# Nanobody mutations against an Actinomadura RelE/ParE toxin

The surface covered by the starting nanobody was mostly one helical face of its target, a type II toxin-antitoxin system RelE/ParE family toxin from Actinomadura. Alanines and a valine lay there among long, positively charged arginines. All structures and binding effects here were computed rather than measured, and may be mistaken.

Target sequence (possibly a single domain): MSFHIEWERLAAQAYDMLDADAQAAIARAVVRLARQGIPDDAEPGEDGRWTLRTGAHIIVFTESDLDLYLIAIEPA

Starting nanobody: QVQLQESGGGLVQPGGSLRLSCAASGSVDDIFISGWYRQPPGKQREWVATITLDGTTRYADSVKGRFAISRDNAKNTVYLQMNDLKPEDTAVYYCNAITDEEVSWGQGTQVTVSS

Backbone model:
Amino acid sequence: MSFHIEWERLAAQAYDMLDADAQAAIARAVVRLARQGIPDDAEPGEDGRWTLRTGAHIIVFTESDLDLYLIAIEPA
Amino acid sequence: QVQLQESGGGLVQPGGSLRLSCAASGSVDDIFISGWYRQPPGKQREWVATITLDGTTRYADSVKGRFAISRDNAKNTVYLQMNDLKPEDTAVYYCNAITDEEVSWGQGTQVTVSS
């Protein structure tokens, strides 16, 4: 894996509240992030934030060097 | 493709223990995350535990301190050691495996905790 993934508290809490199918889909997207970094379908936002749509949810993350910080998981 | 088969479920009294196994076959070298989920009667499937490729484990609050997930790479098998079982742990237990291309699920194994 090329990137280190850190789960911030709000993202971890949101993840824990998802149903099992959504959790699995998010986890697969996180594997993609860890292996490949920021994918072509991620959208840039303010303050170095990125969003990535995964089914009915959006992963909000930031990047610093080879670290990706998952800061939120929101409804799409 | 990854195929998964759970085993080790059964009937146990409160306070008892069981060890579930999840044997993987197929493209097993592609697995980055393995997990255990459960579906209690009349409820939706819920997360129990996860183990990542680097060995990091995470648990739902309801099972912390009682359940332990582990992996034997030589056997391509993930385990769930369940101790101090309670009636609310009664469920069908499913394992999954996550690659960068797919999520694979097992067929489930029943765990029943009853006095």

Numbering runs sequentially along each chain, not by an antibody scheme. The binder's CDR1 and CDR3 loops initially met the target around Ala24 to Arg35, while framework residues Tyr37, Arg45 and Trp47 met target Ala20, Asp21 and Gln23. Each variant was made from and compared with the current lead, at first the starting design.

## 1. F32I

F32I in CDR1 weakened the modelled interaction. Binder Phe32 had packed against target Met1, Val31 and Arg35, but the isoleucine variant could not be placed reliably. A flat ring may span these side chains better than a shorter, branched group.

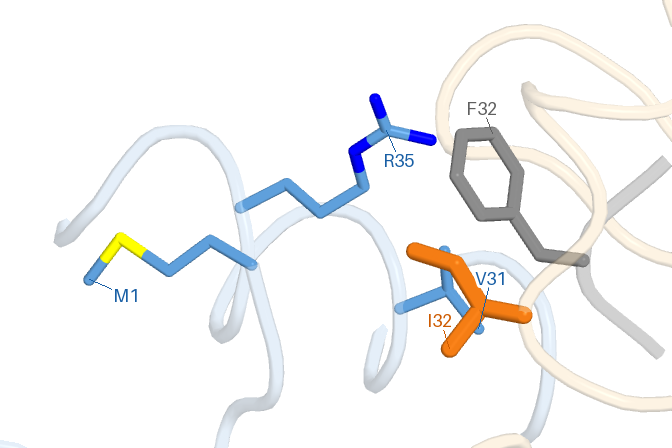
F32I beside target Met1, Val31 and Arg35, with the old side chain gray, the new one orange and target residues blue. Each close-up shows one of several predicted models, with close polar atoms joined by dashes; the description keeps to bonds found in a majority of the models.

## 2. I98M

The CDR3 mutation I98M ranked lower. Binder Ile98 had rested on target Ala27 and Arg28, whereas methionine left the pose uncertain. Both are hydrophobic, so methionine's extra length and flexibility may have been the difficulty.

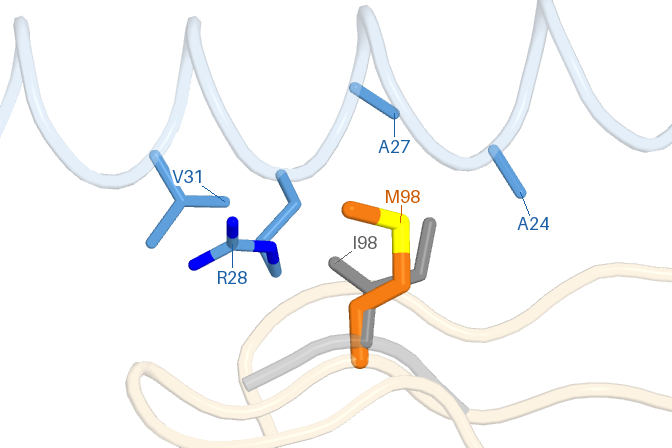
I98M, laid onto the earlier pose, near target Ala24, Ala27, Arg28 and Val31.

## 3. E101W

E101W was computed to be unfavorable. Glu101 in CDR3 had only grazed target Arg28, and tryptophan gave no dependable binding geometry. Losing a negative charge near arginine, or adding bulk, could have been responsible.

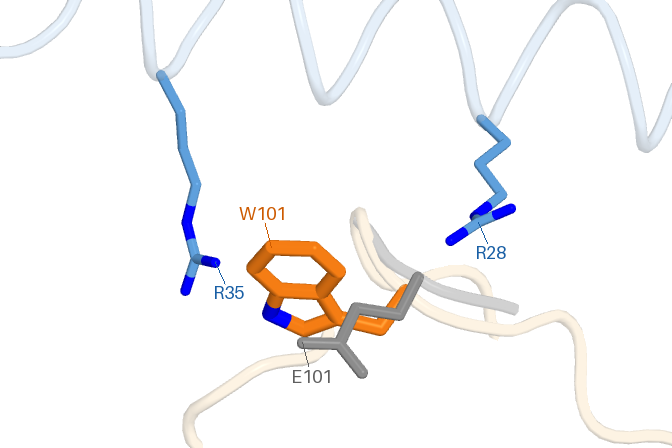
E101W with target Arg28 and Arg35.

## 4. I98F

With I98F, the modelled interface deteriorated sharply. Isoleucine's packing on target Ala27 and Arg28 gave way to an uncertain pose, suggesting little room for a rigid ring against this helix.

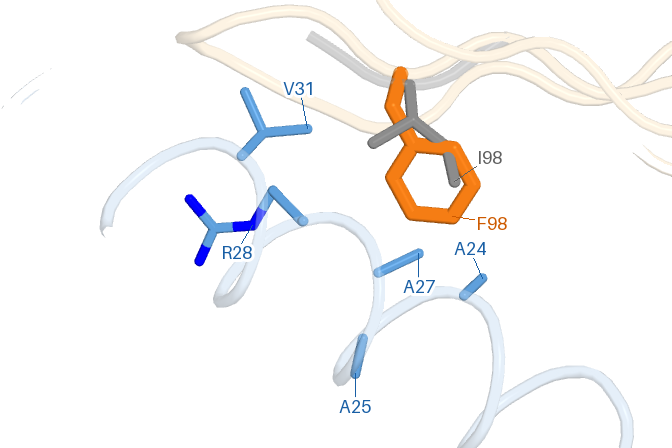
I98F, superimposed on the earlier pose, with target Ala24, Ala27, Arg28 and Val31.

## 5. D100G

D100G was predicted to destabilize the complex. Asp100 in CDR3 had made a backbone hydrogen bond to target Arg28, and both packed and formed a salt bridge with Arg35. No trustworthy pose emerged with glycine, which removes the side chain and may also have loosened the loop.

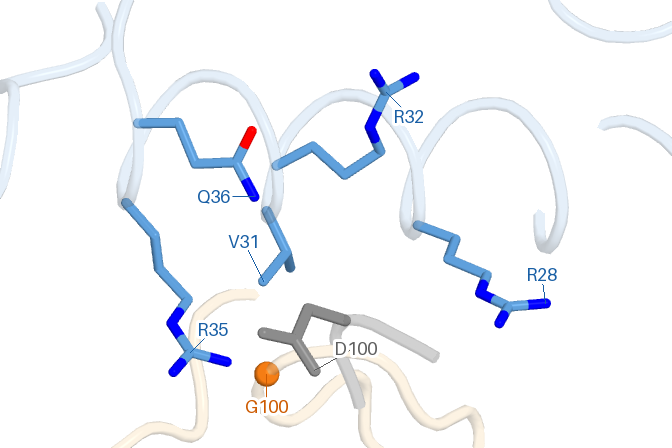
D100G with target Arg28, Val31, Arg32, Arg35 and Gln36.

## 6. V103W

V103W ranked far lower. Val103 in CDR3 had nestled against target Ala24 and Arg28, but the tryptophan variant found no convincing placement. Its double ring was probably too large for so close an approach.

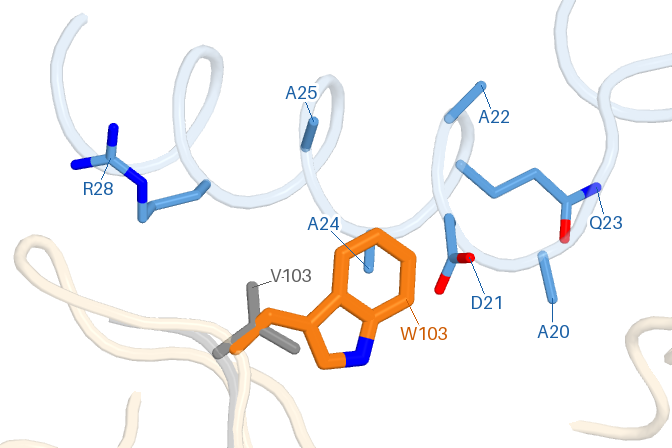
V103W, laid onto the earlier pose, beside target Ala20 through Ala25 and Arg28.

## 7. R58V

The modelled interaction became weaker with R58V in CDR2. Binder Arg58 had no persistent target contact at this stage, and the variant's pose was unreliable, so the contacts did not explain the result.

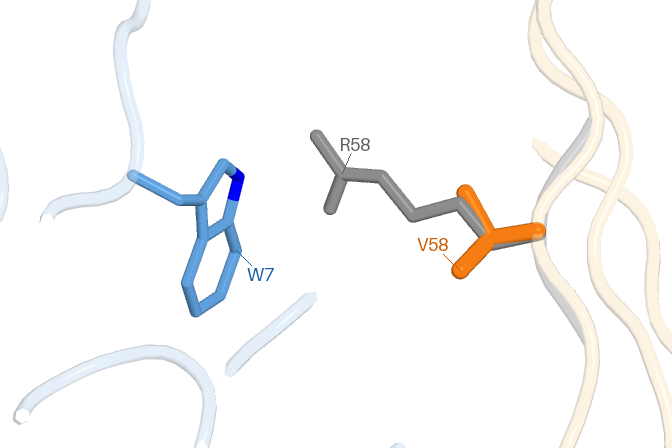
R58V, superimposed on the earlier pose, near target Trp7.

## 8. I33V/I98Y

The pair I33V/I98Y was computed to be unfavorable. Ile33 in CDR1 had packed on target Val31, and Ile98 on Ala27 and Arg28, but the variant's placement was uncertain. Crowding by tyrosine would fit the earlier results at position 98, although neither mutation was tested alone.

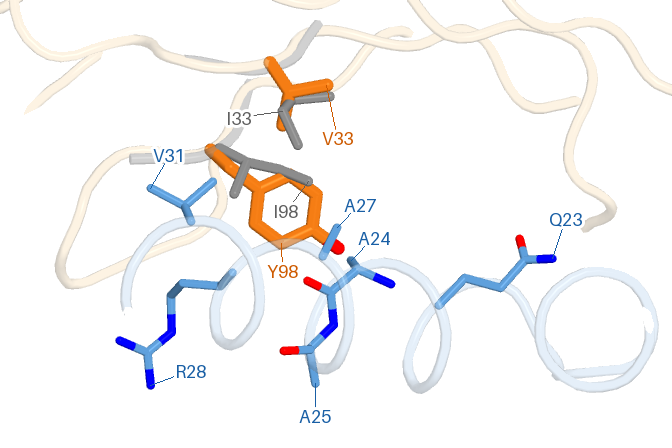
I33V/I98Y, laid onto the earlier pose, with target Gln23, Ala24, Ala27, Arg28 and Val31.

## 9. F32L/I33S

F32L/I33S was predicted to destabilize the complex severely, and no credible pose resulted. Both original CDR1 residues had packed on target Val31, with Phe32 also reaching Met1 and Arg35. Removing the ring while making its neighbor small and polar probably stripped hydrophobic cover from this patch.

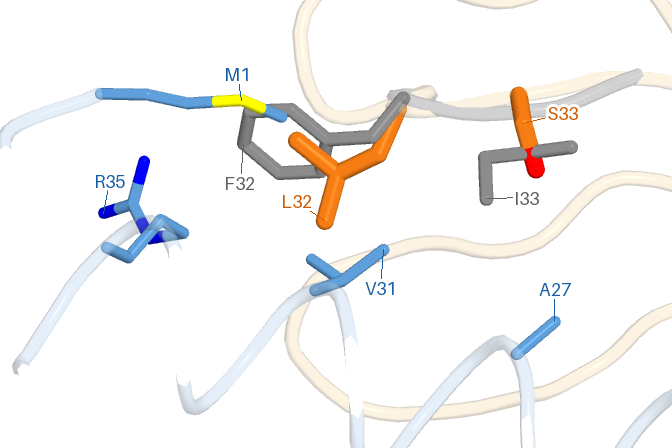
F32L/I33S, overlaid on the earlier pose, with target Met1, Ala27, Val31 and Arg35.

## 10. I98V/D100E

The modelled interface improved with I98V/D100E, which became the current lead. Binder Val98 preserved the packing on target Ala27 and Arg28. Glu100 kept aspartate's contacts with Arg28 and Arg35, adding packing on Arg32 and a hydrogen bond to Gln36. Glutamate's longer reach may have helped, but the two contributions could not be separated.

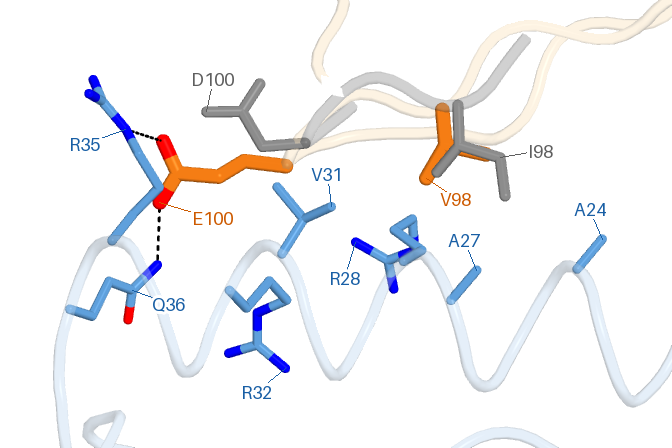
I98V/D100E with target Ala27, Arg28, Arg32, Arg35 and Gln36.

## 11. T52F

T52F strengthened the modelled interaction and was carried forward. Thr52 in CDR2 had made no lasting contact, whereas phenylalanine packed on target Trp7 and Tyr15, aromatic partners that plausibly suited its ring. Elsewhere, binder Ile33 gained packing on target Val30, Trp47 gained packing on Tyr15, and Tyr37 formed a hydrogen bond to Gln23. Binder Arg45 lost its packing on Ala20.

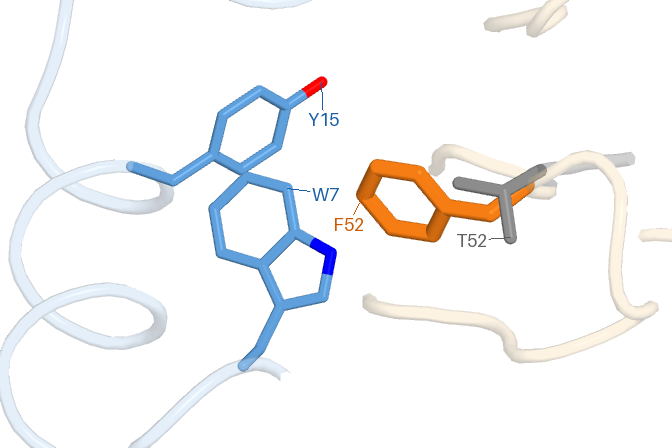
T52F with target Trp7 and Tyr15, the old binder laid onto the new pose.

## 12. T56F

T56F ranked far higher and joined the current lead. Another CDR2 threonine without a stable contact became a ring packed on target Trp7, and binder Asp54 gained a hydrogen bond to target His4. Covering more of the tryptophan probably buried hydrophobic surface and steadied the loop.

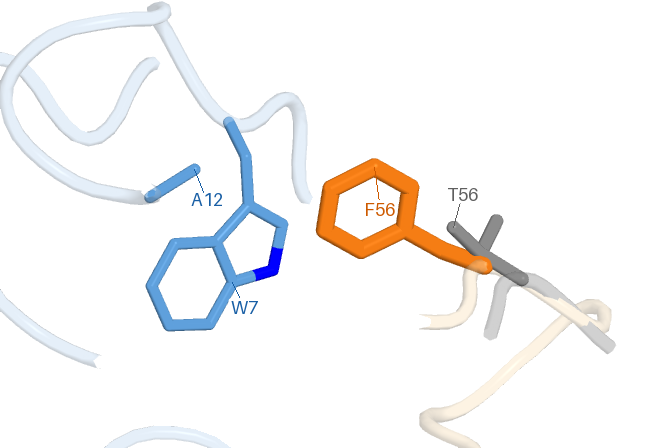
T56F beside target Trp7 and Ala12.

## 13. Y59E/E100S

Y59E/E100S ranked about level with the current lead and was not kept. In CDR2, Tyr59 had brushed target Asp16, while Glu59 held no regular contact. Binder Ser100 retained the backbone hydrogen bond to Arg28 and packed on Val31, but gave up the contacts with Arg32, Arg35 and Gln36. Binder Leu53 gained packing on Val31 as Phe32 lost it on Val31 and Arg35. The salt bridge thus seemed dispensable in this combination.

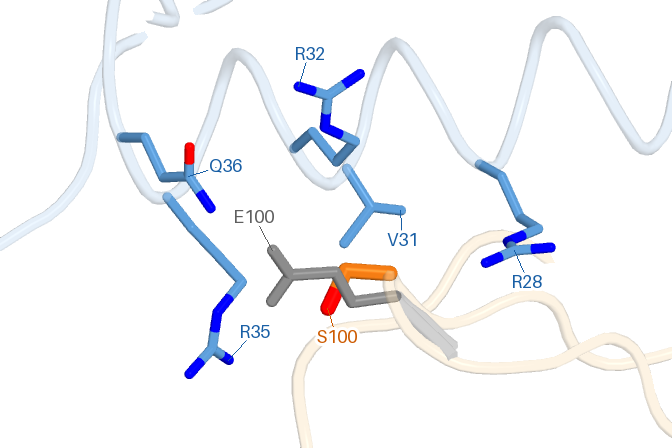
E100S with target Arg28, Val31, Arg32, Arg35 and Gln36.

## 14. D54I

D54I made the modelled interaction much weaker. Asp54 in CDR2 had hydrogen-bonded to target His4, and the isoleucine variant had no well-defined pose. A nonpolar side chain cannot supply that bond and may also have disturbed the loop's turn.

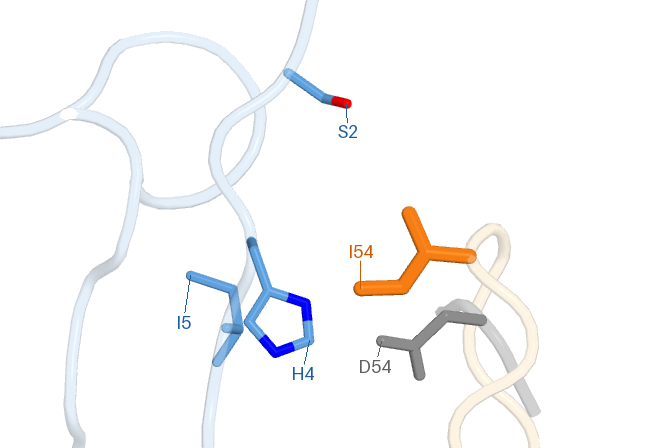
D54I near target Ser2, His4 and Ile5.

## 15. T99I

The modelled interface was essentially unchanged in strength by T99I, and the current lead stayed. Thr99 in CDR3 had only skimmed target Arg28 and Val31. Isoleucine made no consistent contact, so its hydrophobicity apparently went unused, and binder Phe32 lost its packing on Val31.

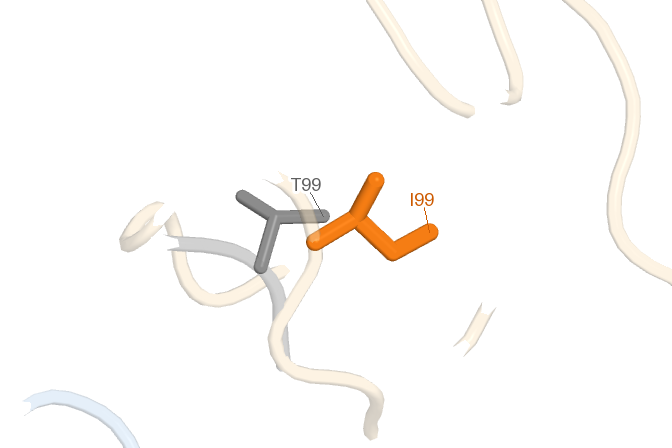
T99I, with no target residue close enough to be drawn.

## 16. R58Y

R58Y was computed to be strongly unfavorable. In the current lead, binder Arg58 packed on target Ala12 and formed a salt bridge with Asp16. Tyrosine packed on Ala12 and Trp7 but lost the bridge. Binder Thr50 also lost its hydrogen bond and packing with Tyr15, Tyr37 exchanged its hydrogen bond to Gln23 for packing, and Val98 gained contact with Val31. The added packing apparently could not replace the polar contacts, though the bridge cannot explain the earlier R58V result.

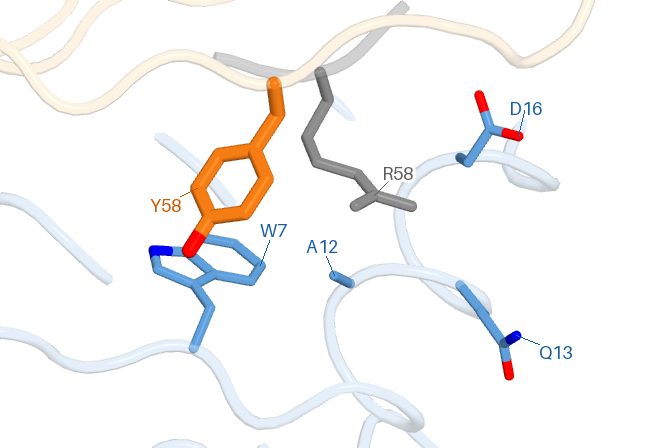
R58Y with target Trp7, Ala12, Gln13 and Asp16.

## The resulting design and the target's preferences

The best design was variant 12, carrying T52F/T56F/I98V/D100E. It ranked far higher than the start and had a confidently predicted interface.

Final nanobody: QVQLQESGGGLVQPGGSLRLSCAASGSVDDIFISGWYRQPPGKQREWVATIFLDGFTRYADSVKGRFAISRDNAKNTVYLQMNDLKPEDTAVYYCNAVTEEEVSWGQGTQVTVSS

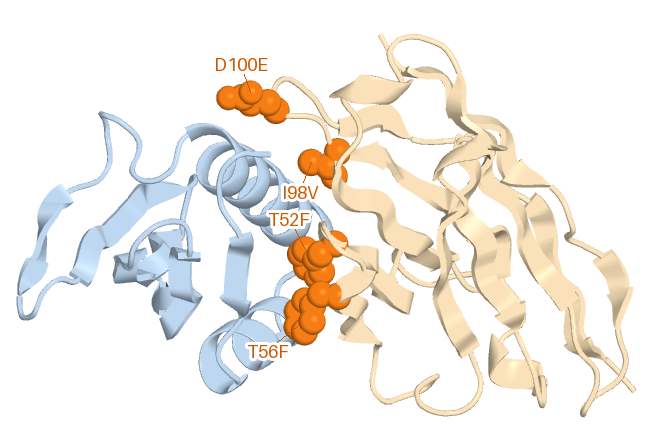
The final complex, with the target pale blue, the binder pale orange and side chains that differ from the start as orange spheres.

The predictions favored aromatic rings at binder positions 52 and 56, covering target Trp7 and, from 52, Tyr15. Around them they favored polar partners: binder Asp54 for target His4, and Arg58 for Asp16, with Thr50 and Tyr37 hydrogen-bonding to Tyr15 and Gln23.

Along the helix, they favored Phe32 and Ile33 over target Val31, and compact, branched side chains at binder positions 98 and 103 against Ala24, Ala27 and Arg28. Glutamates at 100 and 101 suited the arginine-rich face, although serine at 100 was tolerated alongside Y59E.

The changes to avoid, by these predictions, were long or bulky residues at 98 and 103, tryptophan at 101, glycine at 100, and loss of Phe32, Asp54 or Arg58.